Engineer: The target is the addiction module toxin RelE from the Microgenomates group, and the binder is a nanobody. Residues are numbered sequentially along each chain.

Target sequence: MYEIILSPLAVKRYKRIGTKEQPKADRKIESLSNNPFIGKALSGEYKGRFSLRAWPLRIIYTIDREAQTVTIITINYRGSVYKN

Starting nanobody: QVQLQESGGGLVQAGGSLRLSCATSTHISDFHTFAWFRQAPGKEREFVAVLRIITGRTDYANSVKNRFTISRDNAKNTVYLQMNSLKPEDTAVYYCAAASVPPFTRRPEYFDNWGQGTQVTVSS

Predicted complex (target, then binder):
């Protein structure tokens, strides 16, 4: 099973998720411990990252197979085009 | 700074009960997760129970399942551990811990706030 770690950015973004969405995000993230490859592999400048949908949220993460860890990079509401 | 303060420890005969309390200096809804850990002399700190604040979901170490119950009182900003059918093996310092985001493991290093601990001693 994979150990799941939140990046500092993911911690910051998690705290901004509404309480309605937090349980859904938790359940989706927890599922990565059994199979981290259920997300969509990203390409281009995001190569090496994966995207997992938890509508209305999108979870971006990386996999380290050797360390058996999943790192949650960020969590965003879908369709968010602005940062800051 | 968030402070956690345990109370309710003491000496009890095997088969007895105790209720531990963990008072927080802030609203308990500021946290995602509370847990109880314990540490016996010469052993590593081990997981006992966990409570997810939003969902109310709980989970327990196998060694305490059906004997211990984690709960909360939002108005008092307090988390509890009700310990029933106590055994000498339950003798330990009990720690309250909290996390502001989910720890997706039961490992102590993923909890970012800790109390000072309260001693529970179970005599045979």
């Amino acid at each position: 099973m994979y150990e799941i770690i939140l990046s500092p950015l993911a911690v910051k973004r998690y705290k901004r998720i509404g309480t309605k969405e937090q349980p859904k995000a938790d359940r989706k993230i927890e599922s990565l411990s059994n199979n981290p490859f259920i997300g969509k592999a990203l390409s281009g400048e995001y190569k090496g990252r994966f995207s997992l949908r938890a509508w209305p949220l999108r979870i971006i993460y990386t996999i380290d197979r050797e360390a058996q860890t999943v790192t949650i990079i960020t969590i965003n509401y879908r369709g968010s085009v602005y940062k800051n | 700074q968030v402070q956690l303060q345990e109370s309710g420890g003491g000496l009890v005969q095997a088969g007895g009960s105790l209720r531990l309390s963990c008072a927080t200096s802030t609203h308990i809804s500021d946290f995602h997760t509370f847990a109880w850990f314990r540490q016996a002399p010469g052993k590593e700190r081990e997981f006992v129970a966990v409570l997810r604040i939003i969902t109310g979901r709980t989970d327990y170490a196998n060694s305490v399942k059906n004997r211990f119950t984690i709960s909360r009182d939002n108005a008092k900003n307090t988390v509890y551990l009700q310990m029933n059918s106590l055994k000498p093996e339950d003798t330990a310092v009990y720690y309250c811990a909290a996390a502001s985001v989910p720890p997706f493991t039961r490992r102590p290093e993923y909890f970012d706030n800790w109390g000072q601990g309260t001693q529970v001693t179970v005599s045979s």

Analyst: Structures and effects alike are computed: each effect comes from a structure prediction model's scoring of the interface, and no experiment has confirmed any of them.

Engineer: The first mutant is p.Arg107Thr, in CDR3. In the template, the binder's Arg107 packs against the target's Glu3 and forms a salt bridge with it. Does p.Arg107Thr compromise recognition of the target?

Analyst: Yes, recognition is predicted to be compromised, plainly though not drastically. The template stays as it is. The prediction doesn't settle on a reliable pose for Thr107, so its new contacts can't be read. A likely reason is charge: threonine is neutral and can't replace arginine's salt bridge with the acidic Glu3.

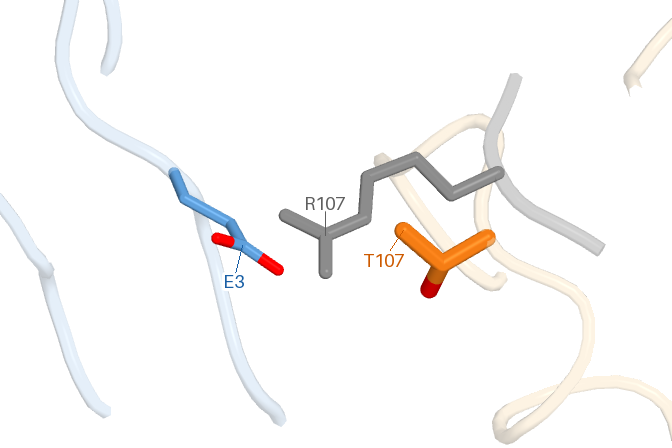
Close-up of p.Arg107Thr, with the old side chain in gray, the new one in orange and the target's Glu3 in blue. Throughout, dashed lines are the polar contacts of just the one model drawn; the text goes by what most predictions agree on, which may be fewer bonds.

Engineer: Next is p.Phe104Tyr, also in CDR3. The binder's Phe104 lies against Ile4, Leu6, Asp26, Ile29 and Glu30 of the target, a mostly greasy patch with an acidic edge. Does the p.Phe104Tyr variant bind the target less well than the template?

Analyst: No, it is predicted to bind better, by a clear margin, and it becomes the template. Tyr104 keeps every one of those packing contacts and adds a hydrogen bond to the target's Asp26. Tyrosine keeps the aromatic ring and brings a hydroxyl group, so the added hydrogen bond probably accounts for the gain.

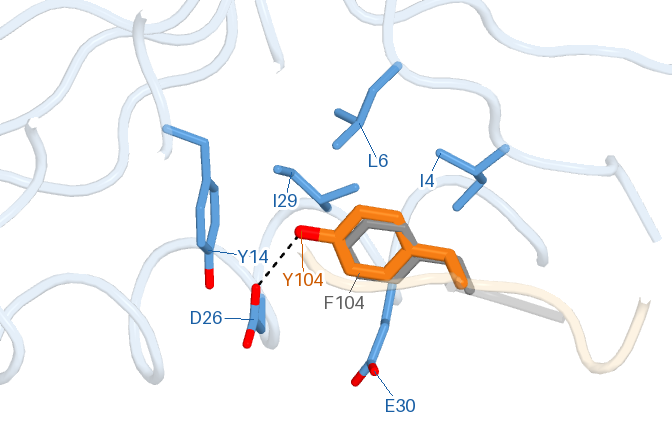
Close-up of p.Phe104Tyr, with the target's Ile4, Leu6, Tyr14, Asp26, Ile29 and Glu30 drawn.

Engineer: With Tyr104 in place, the next change is at the same position: p.Tyr104Leu. The tyrosine has the packing contacts just described, plus the hydrogen bond to the target's Asp26. Does p.Tyr104Leu render the binder less effective at binding the target?

Analyst: Yes, much less effective, according to the prediction, so Tyr104 stays. No trustworthy pose emerges for the leucine mutant, which leaves its contacts unknown. Leucine has neither an aromatic ring nor a hydroxyl, so it probably can't replace what tyrosine does in this arrangement.

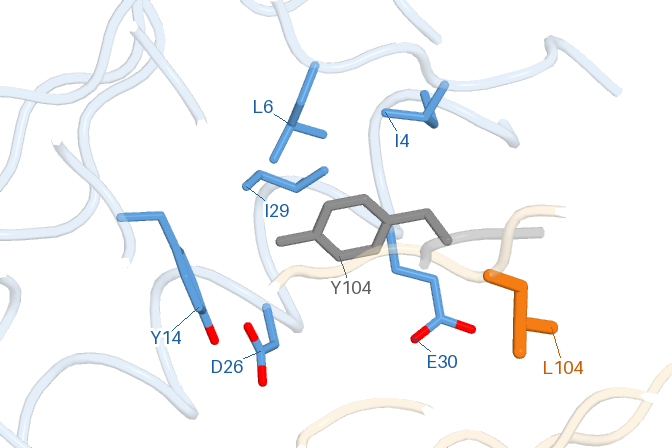
Close-up of p.Tyr104Leu, with the target's Ile4, Leu6, Tyr14, Asp26, Ile29 and Glu30 drawn.

Engineer: Now the neighbouring CDR3 residue: p.Pro103Ile. In the template, Pro103 makes no lasting contact with the target. Does p.Pro103Ile compromise recognition of the target?

Analyst: No, recognition is predicted to improve by a large margin, and this mutant becomes the template. Ile103 now packs on the target's Ile5, and the whole binding pose shifts. Arg57 reaches Met1, Thr105 packs on Ile5, and the backbone of Tyr104 hydrogen-bonds with the backbone of Ile4. In exchange, Arg52 loses its salt bridge with Asp26, Thr55 its packing on Pro23, and Val101 its packing on Lys15. Placing a hydrophobic side chain against Ile5 probably helps, but its share can't be separated from that of the new pose.

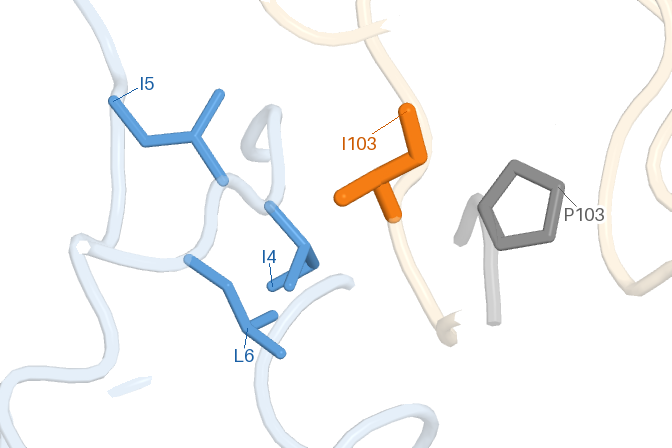
Close-up of p.Pro103Ile, with the target's Ile4, Ile5 and Leu6 drawn.

Engineer: The template now carries Ile103 and Tyr104. The next mutant is p.Val101Met, earlier in CDR3, where Val101 packs on the target's Leu6, Val11 and Tyr14. Does the p.Val101Met variant bind the target less well than the template?

Analyst: No, it is predicted to bind about as well, so the template is kept. Met101 holds all three contacts and adds Lys15, while His32 in CDR1 loses its packing on Tyr14. Both side chains are hydrophobic, which probably explains why the swap is tolerated.

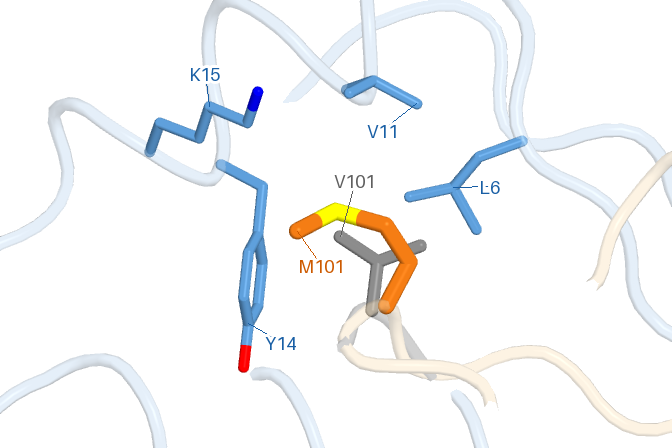
Close-up of p.Val101Met, with the target's Leu6, Val11, Tyr14 and Lys15 drawn.

Engineer: Next, p.Thr105Pro in CDR3. Thr105 hydrogen-bonds to the target's Glu3 and packs on Glu3 and Ile5. Does p.Thr105Pro render the binder less effective at binding the target?

Analyst: Yes, far less effective in the prediction, and Thr105 is retained. The model gives no dependable pose for the proline mutant, so nothing can be said about its contacts. Proline's side chain can't form hydrogen bonds, so the link to Glu3 is probably hard to replace.

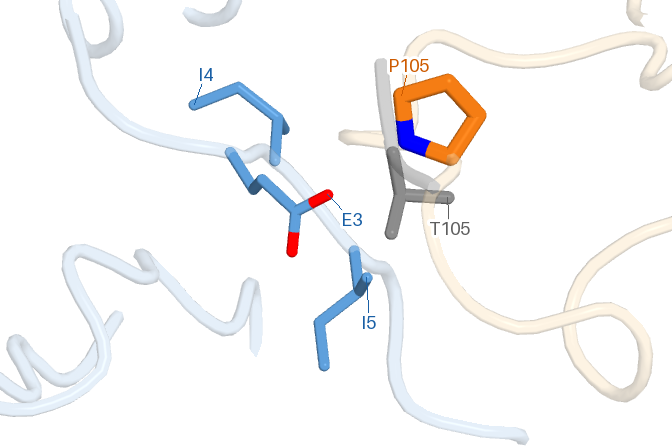
Close-up of p.Thr105Pro, the variant laid onto the earlier design's pose, with the target's Glu3, Ile4 and Ile5 drawn.

Engineer: Back to position 104 with p.Tyr104Arg. In the current pose, Tyr104's one listed contact is the hydrogen bond between its backbone and that of the target's Ile4. Does p.Tyr104Arg compromise recognition of the target?

Analyst: Yes, recognition is predicted to be plainly compromised, and the template is unchanged. Arg104 keeps the backbone hydrogen bond and even packs on Met1 and Ile4, so the contacts alone don't explain the loss. One possibility is that a positive charge is poorly suited to those two hydrophobic residues.

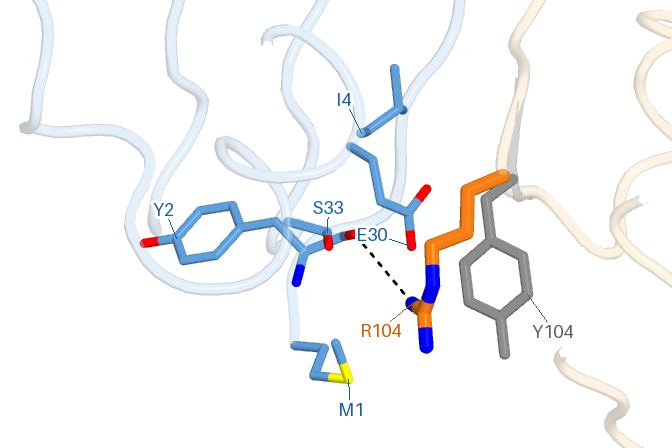
Close-up of p.Tyr104Arg, with the target's Met1, Tyr2, Ile4, Glu30 and Ser33 drawn.

Engineer: Then p.Asp112Asn, near the end of CDR3. Asp112 has no stable contact with the target. Does the p.Asp112Asn variant bind the target less well than the template?

Analyst: No, about equally well by prediction, and the template carries on unaltered. Asn112 doesn't engage the target either. Ile54 in CDR2 gains packing on Asp26, with no evident benefit. Removing the negative charge probably matters little because the residue isn't part of the contact surface.

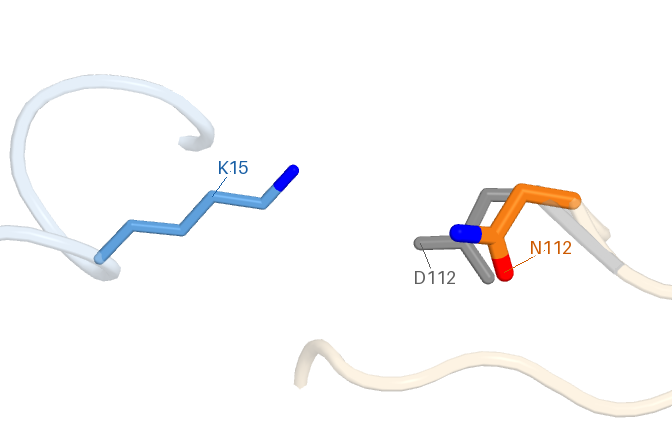
Close-up of p.Asp112Asn, with the target's Lys15 drawn.

Engineer: The same position again, with the side chain removed altogether: p.Asp112Gly. As before, the template's Asp112 isn't in steady contact with the target. Does p.Asp112Gly render the binder less effective at binding the target?

Analyst: No; it is predicted to be about equally effective, and Asp112 stays in the template. Gly112 makes no steady contact, and Ile54 again picks up Asp26. Since neither asparagine nor glycine changes the outcome, the side chain here probably contributes little to binding.

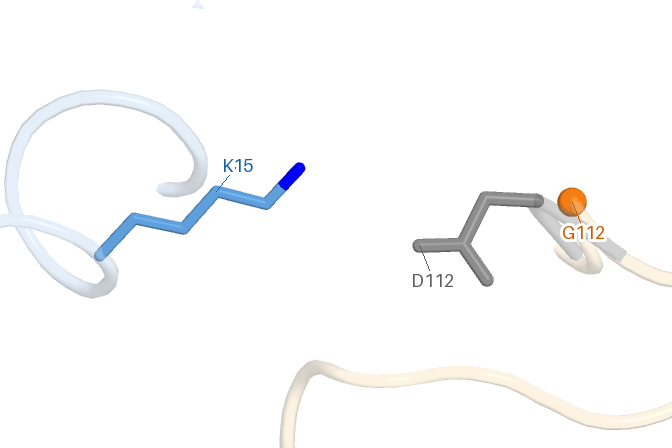
Close-up of p.Asp112Gly, with the target's Lys15 drawn.

Engineer: At the start of CDR3, the next mutant is p.Ser100Phe. Ser100 only grazes the target's Tyr14 and Lys15. Does p.Ser100Phe compromise recognition of the target?

Analyst: No, recognition is predicted to be essentially unaffected, so the template remains in use. Phe100 has only a glancing contact with Tyr14, and Ile54 gains packing on Asp26. The larger aromatic side chain finds little new surface, which probably explains the flat result.

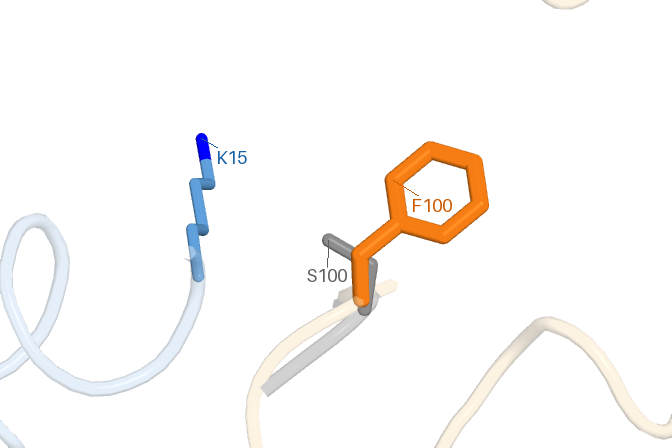
Close-up of p.Ser100Phe, with the target's Lys15 drawn.

Engineer: Now p.Ile103Phe, where the template's Ile103 packs on the target's Ile5. Does the p.Ile103Phe variant bind the target less well than the template?

Analyst: Yes, much less well by prediction, and Ile103 is kept. Phe103 touches Ile4, Ile5 and Leu6 only lightly. Thr105 loses its packing on Ile5, while Val101 gains Lys15. Phenylalanine is hydrophobic too, so the trouble probably lies in the size of its ring.

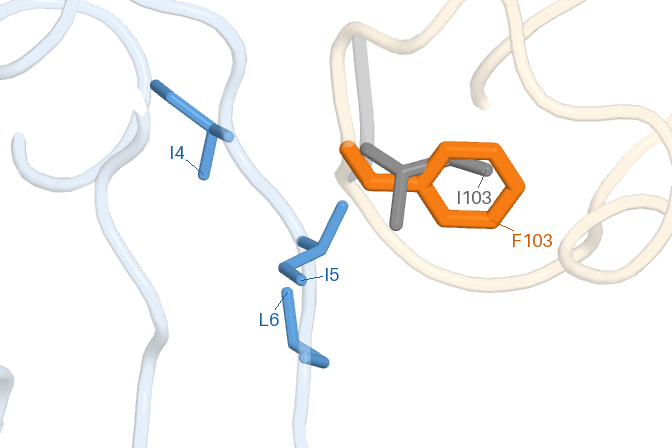
Close-up of p.Ile103Phe, with the target's Ile4, Ile5 and Leu6 drawn.

Engineer: The next mutant is p.Arg106Asn, in CDR3. Arg106 hydrogen-bonds to the target's Glu3 through its backbone and also packs on Glu3. Does p.Arg106Asn render the binder less effective at binding the target?

Analyst: Yes, far less effective as modelled, and the change isn't carried forward. Asn106 has no firm contact and the pose shifts. His32 loses its hydrogen bond to Tyr14, Arg57 its packing on Met1, and Val101 its packing on Leu6. Ile54 gains Gln22 and Pro23, and Thr55 gains Asp26. Asparagine is shorter and uncharged, so it is probably a poorer partner for acidic Glu3.

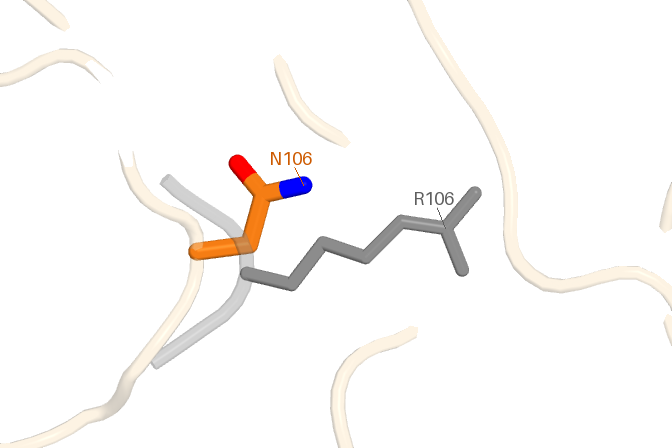
Close-up of p.Arg106Asn, the old binder laid onto the new pose, with no target residue close enough to be drawn.

Engineer: Position 103 once more, with p.Ile103Tyr. Again, the isoleucine being replaced packs on the target's Ile5. Does p.Ile103Tyr compromise recognition of the target?

Analyst: Yes, recognition is predicted to be severely compromised, and the template keeps Ile103. Tyr103 packs on both Ile5 and Leu6, and Ile54 gains Asp26, yet Thr105 loses Ile5. More contacts at the changed residue don't bring better predicted binding. As with phenylalanine, a bulky ring is probably less suitable here than isoleucine.

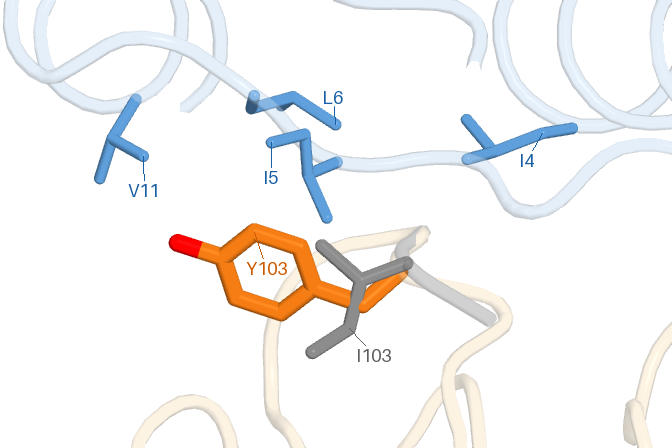
Close-up of p.Ile103Tyr, with the target's Ile4, Ile5, Leu6 and Val11 drawn.

Engineer: Then p.Val101Thr. Val101 packs on the target's Leu6, Val11 and Tyr14. Does the p.Val101Thr variant bind the target less well than the template?

Analyst: No, it is predicted to bind about as well, and the template doesn't change. Thr101 packs on the same three residues. Threonine is close to valine in size, so it can probably fill the same space despite being more polar.

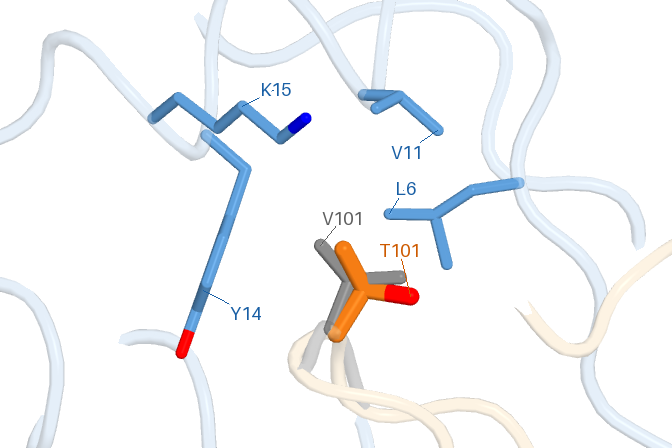
Close-up of p.Val101Thr, with the target's Leu6, Val11, Tyr14 and Lys15 drawn.

Engineer: Another change at position 100: p.Ser100Pro. The serine has just its slight contact with the target's Tyr14 and Lys15. Does p.Ser100Pro render the binder less effective at binding the target?

Analyst: Yes, far less effective, the prediction says, so Ser100 stays. Pro100 has no lasting contact, and the pose shifts. Arg57 lets go of Met1, Val101 exchanges Leu6 for Lys15, and Ile103 loses Ile5. Ile54 gains Pro23 and Thr55 gains Asp26. Serine's own contacts are too slight to explain such a drop; proline's rigidity may disturb the loop instead.

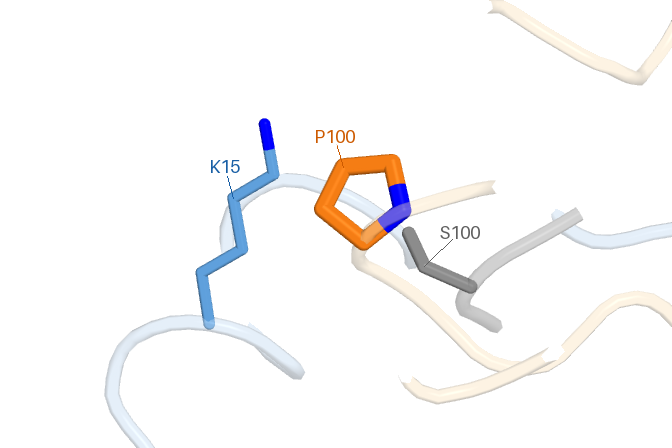
Close-up of p.Ser100Pro, with the target's Lys15 drawn.

Engineer: Towards the end of CDR3, the next mutant is p.Tyr110Ser. Tyr110 packs on the target's Ile5. Does p.Tyr110Ser compromise recognition of the target?

Analyst: Yes, recognition is predicted to be heavily compromised, and the template stands. Ser110 makes no steady contact, and the pose moves. His32 loses its hydrogen bond to Tyr14, Arg57 its packing on Met1, and Val101 its packing on Leu6. Ile54 gains Gln22 and Pro23, and Tyr104 gains Leu6. Serine is small and polar, so it probably can't supply the hydrophobic cover that tyrosine gives Ile5.

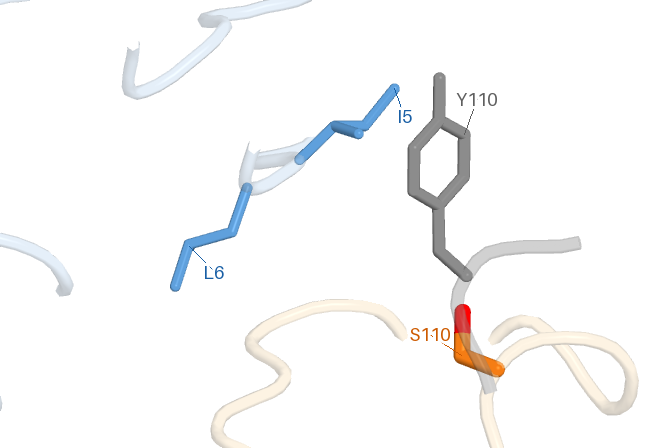
Close-up of p.Tyr110Ser, with the target's Ile5 and Leu6 drawn.

Engineer: Position 107 returns with p.Arg107Leu. In the current template, Arg107 forms a salt bridge with the target's Glu3 and a hydrogen bond to Thr69. Does the p.Arg107Leu variant bind the target less well than the template?

Analyst: Yes, much less well in the prediction, and Arg107 is retained. Leu107 has no stable contact, and the pose shifts. His32 loses its hydrogen bond to Tyr14, Arg57 loses Met1 and Val101 loses Leu6, while Ile54 gains Gln22 and Pro23 and Thr55 gains Pro23. Leucine is longer than threonine but equally uncharged, so the missing positive charge is probably what the two mutants share.

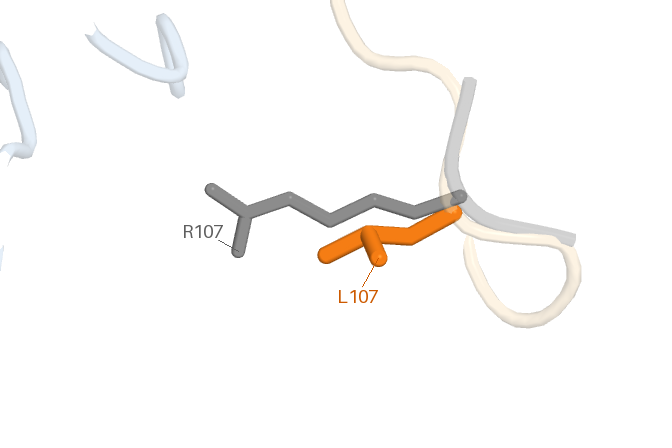
Close-up of p.Arg107Leu, the old binder laid onto the new pose, with no target residue close enough to be drawn.

Engineer: Next, p.Pro102Asn in CDR3. Pro102 packs on the target's Tyr14. Does p.Pro102Asn render the binder less effective at binding the target?

Analyst: Yes, far less effective by prediction, and the template keeps Pro102. Asn102 turns to Asp26, packing on it and hydrogen-bonding to it. Meanwhile Ile103 and Thr105 both lose Ile5, and Arg107 loses its hydrogen bond to Thr69. The new polar contact probably doesn't make up for the hydrophobic packing lost around it.

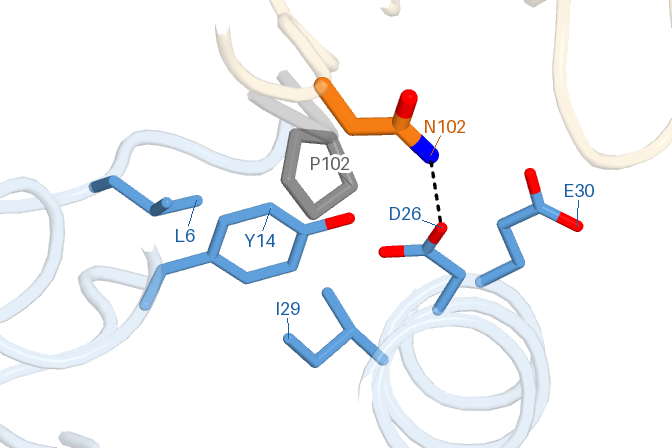
Close-up of p.Pro102Asn, with the target's Leu6, Tyr14, Asp26, Ile29 and Glu30 drawn.

Engineer: Now p.Tyr104Leu again, this time beside Ile103 instead of Pro103. Tyr104's listed contact is still the backbone-to-backbone hydrogen bond with the target's Ile4. Does p.Tyr104Leu compromise recognition of the target?

Analyst: No, recognition is predicted to improve clearly, and Leu104 enters the template. It keeps the backbone hydrogen bond and adds side-chain packing on Ile4. Arg52 regains its salt bridge with Asp26 and also hydrogen-bonds to that residue's backbone, while Ile54 gains Pro23. Ile103 loses its packing on Ile5. Leucine's hydrophobic side chain probably suits Ile4 in this pose, where tyrosine no longer has its earlier hydrogen bond to Asp26.

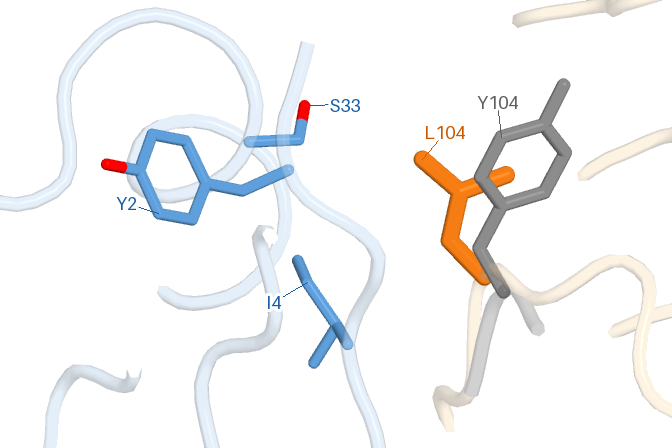
Close-up of p.Tyr104Leu, with the target's Tyr2, Ile4 and Ser33 drawn.

Engineer: Which design is the best overall, and how does it differ from the start?

Analyst: It is this latest template, which differs from the starting nanobody by p.Pro103Ile + p.Phe104Leu. It is predicted to bind far better than the start, with a confidently modelled interface.

Final nanobody: QVQLQESGGGLVQAGGSLRLSCATSTHISDFHTFAWFRQAPGKEREFVAVLRIITGRTDYANSVKNRFTISRDNAKNTVYLQMNSLKPEDTAVYYCAAASVPILTRRPEYFDNWGQGTQVTVSS

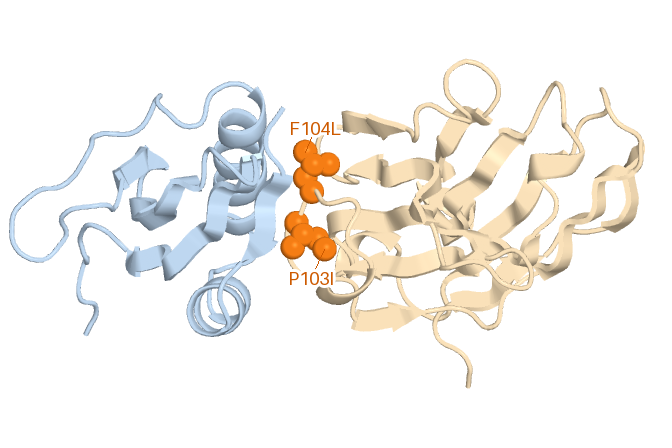
The whole final complex, with the target in pale blue, the binder in pale orange and the side chains that differ from the start as orange spheres.

Engineer: What does this target want from a binder?

Analyst: The predictions favor a CDR3 that lies along the target's strand residues Glu3, Ile4 and Ile5, with different chemistry for each. Near Glu3, they favor keeping arginine at 107, since both neutral replacements do worse. Arg106 and Thr105 also look valuable there, though each was tested with only one replacement.

The hydrophobic stretch wants greasy side chains of the right size. Tyr110 covers Ile5, and serine is a poor substitute. At 103, isoleucine is favored over proline, phenylalanine and tyrosine, although it no longer packs steadily on Ile5 in the final model. Its benefit may therefore come partly from the pose it accompanies.

Position 104 depends on its surroundings. Beside Pro103, tyrosine is favored and leucine does badly; beside Ile103, leucine is favored and arginine is not. A residue rejected in one pose deserves another look when the pose changes.

On the helical side, Pro102 packs on Tyr14 and Asp26 and seems worth keeping. Position 101 is forgiving: valine, methionine and threonine are predicted to perform alike. Position 112 tolerates the loss of its charge or its whole side chain, and position 100 accepts phenylalanine but not proline.

In CDR1 and CDR2, His32 meets Tyr14 and Asp26, while Arg52 and Arg57 lie close to acidic residues of the target: Arg52 pairs with Asp26 and Glu30, and Arg57 packs on Glu30. Positive charge makes sense there, but none of these positions was varied, so their importance is inferred from contacts alone.

What to avoid, then, is neutralizing Arg107, putting proline at 100 or 105, placing a bulky ring at 103, or trading hydrophobic cover for a single new polar contact. Counting contacts is also a weak guide, since some mutants gain them and are still predicted to bind less well.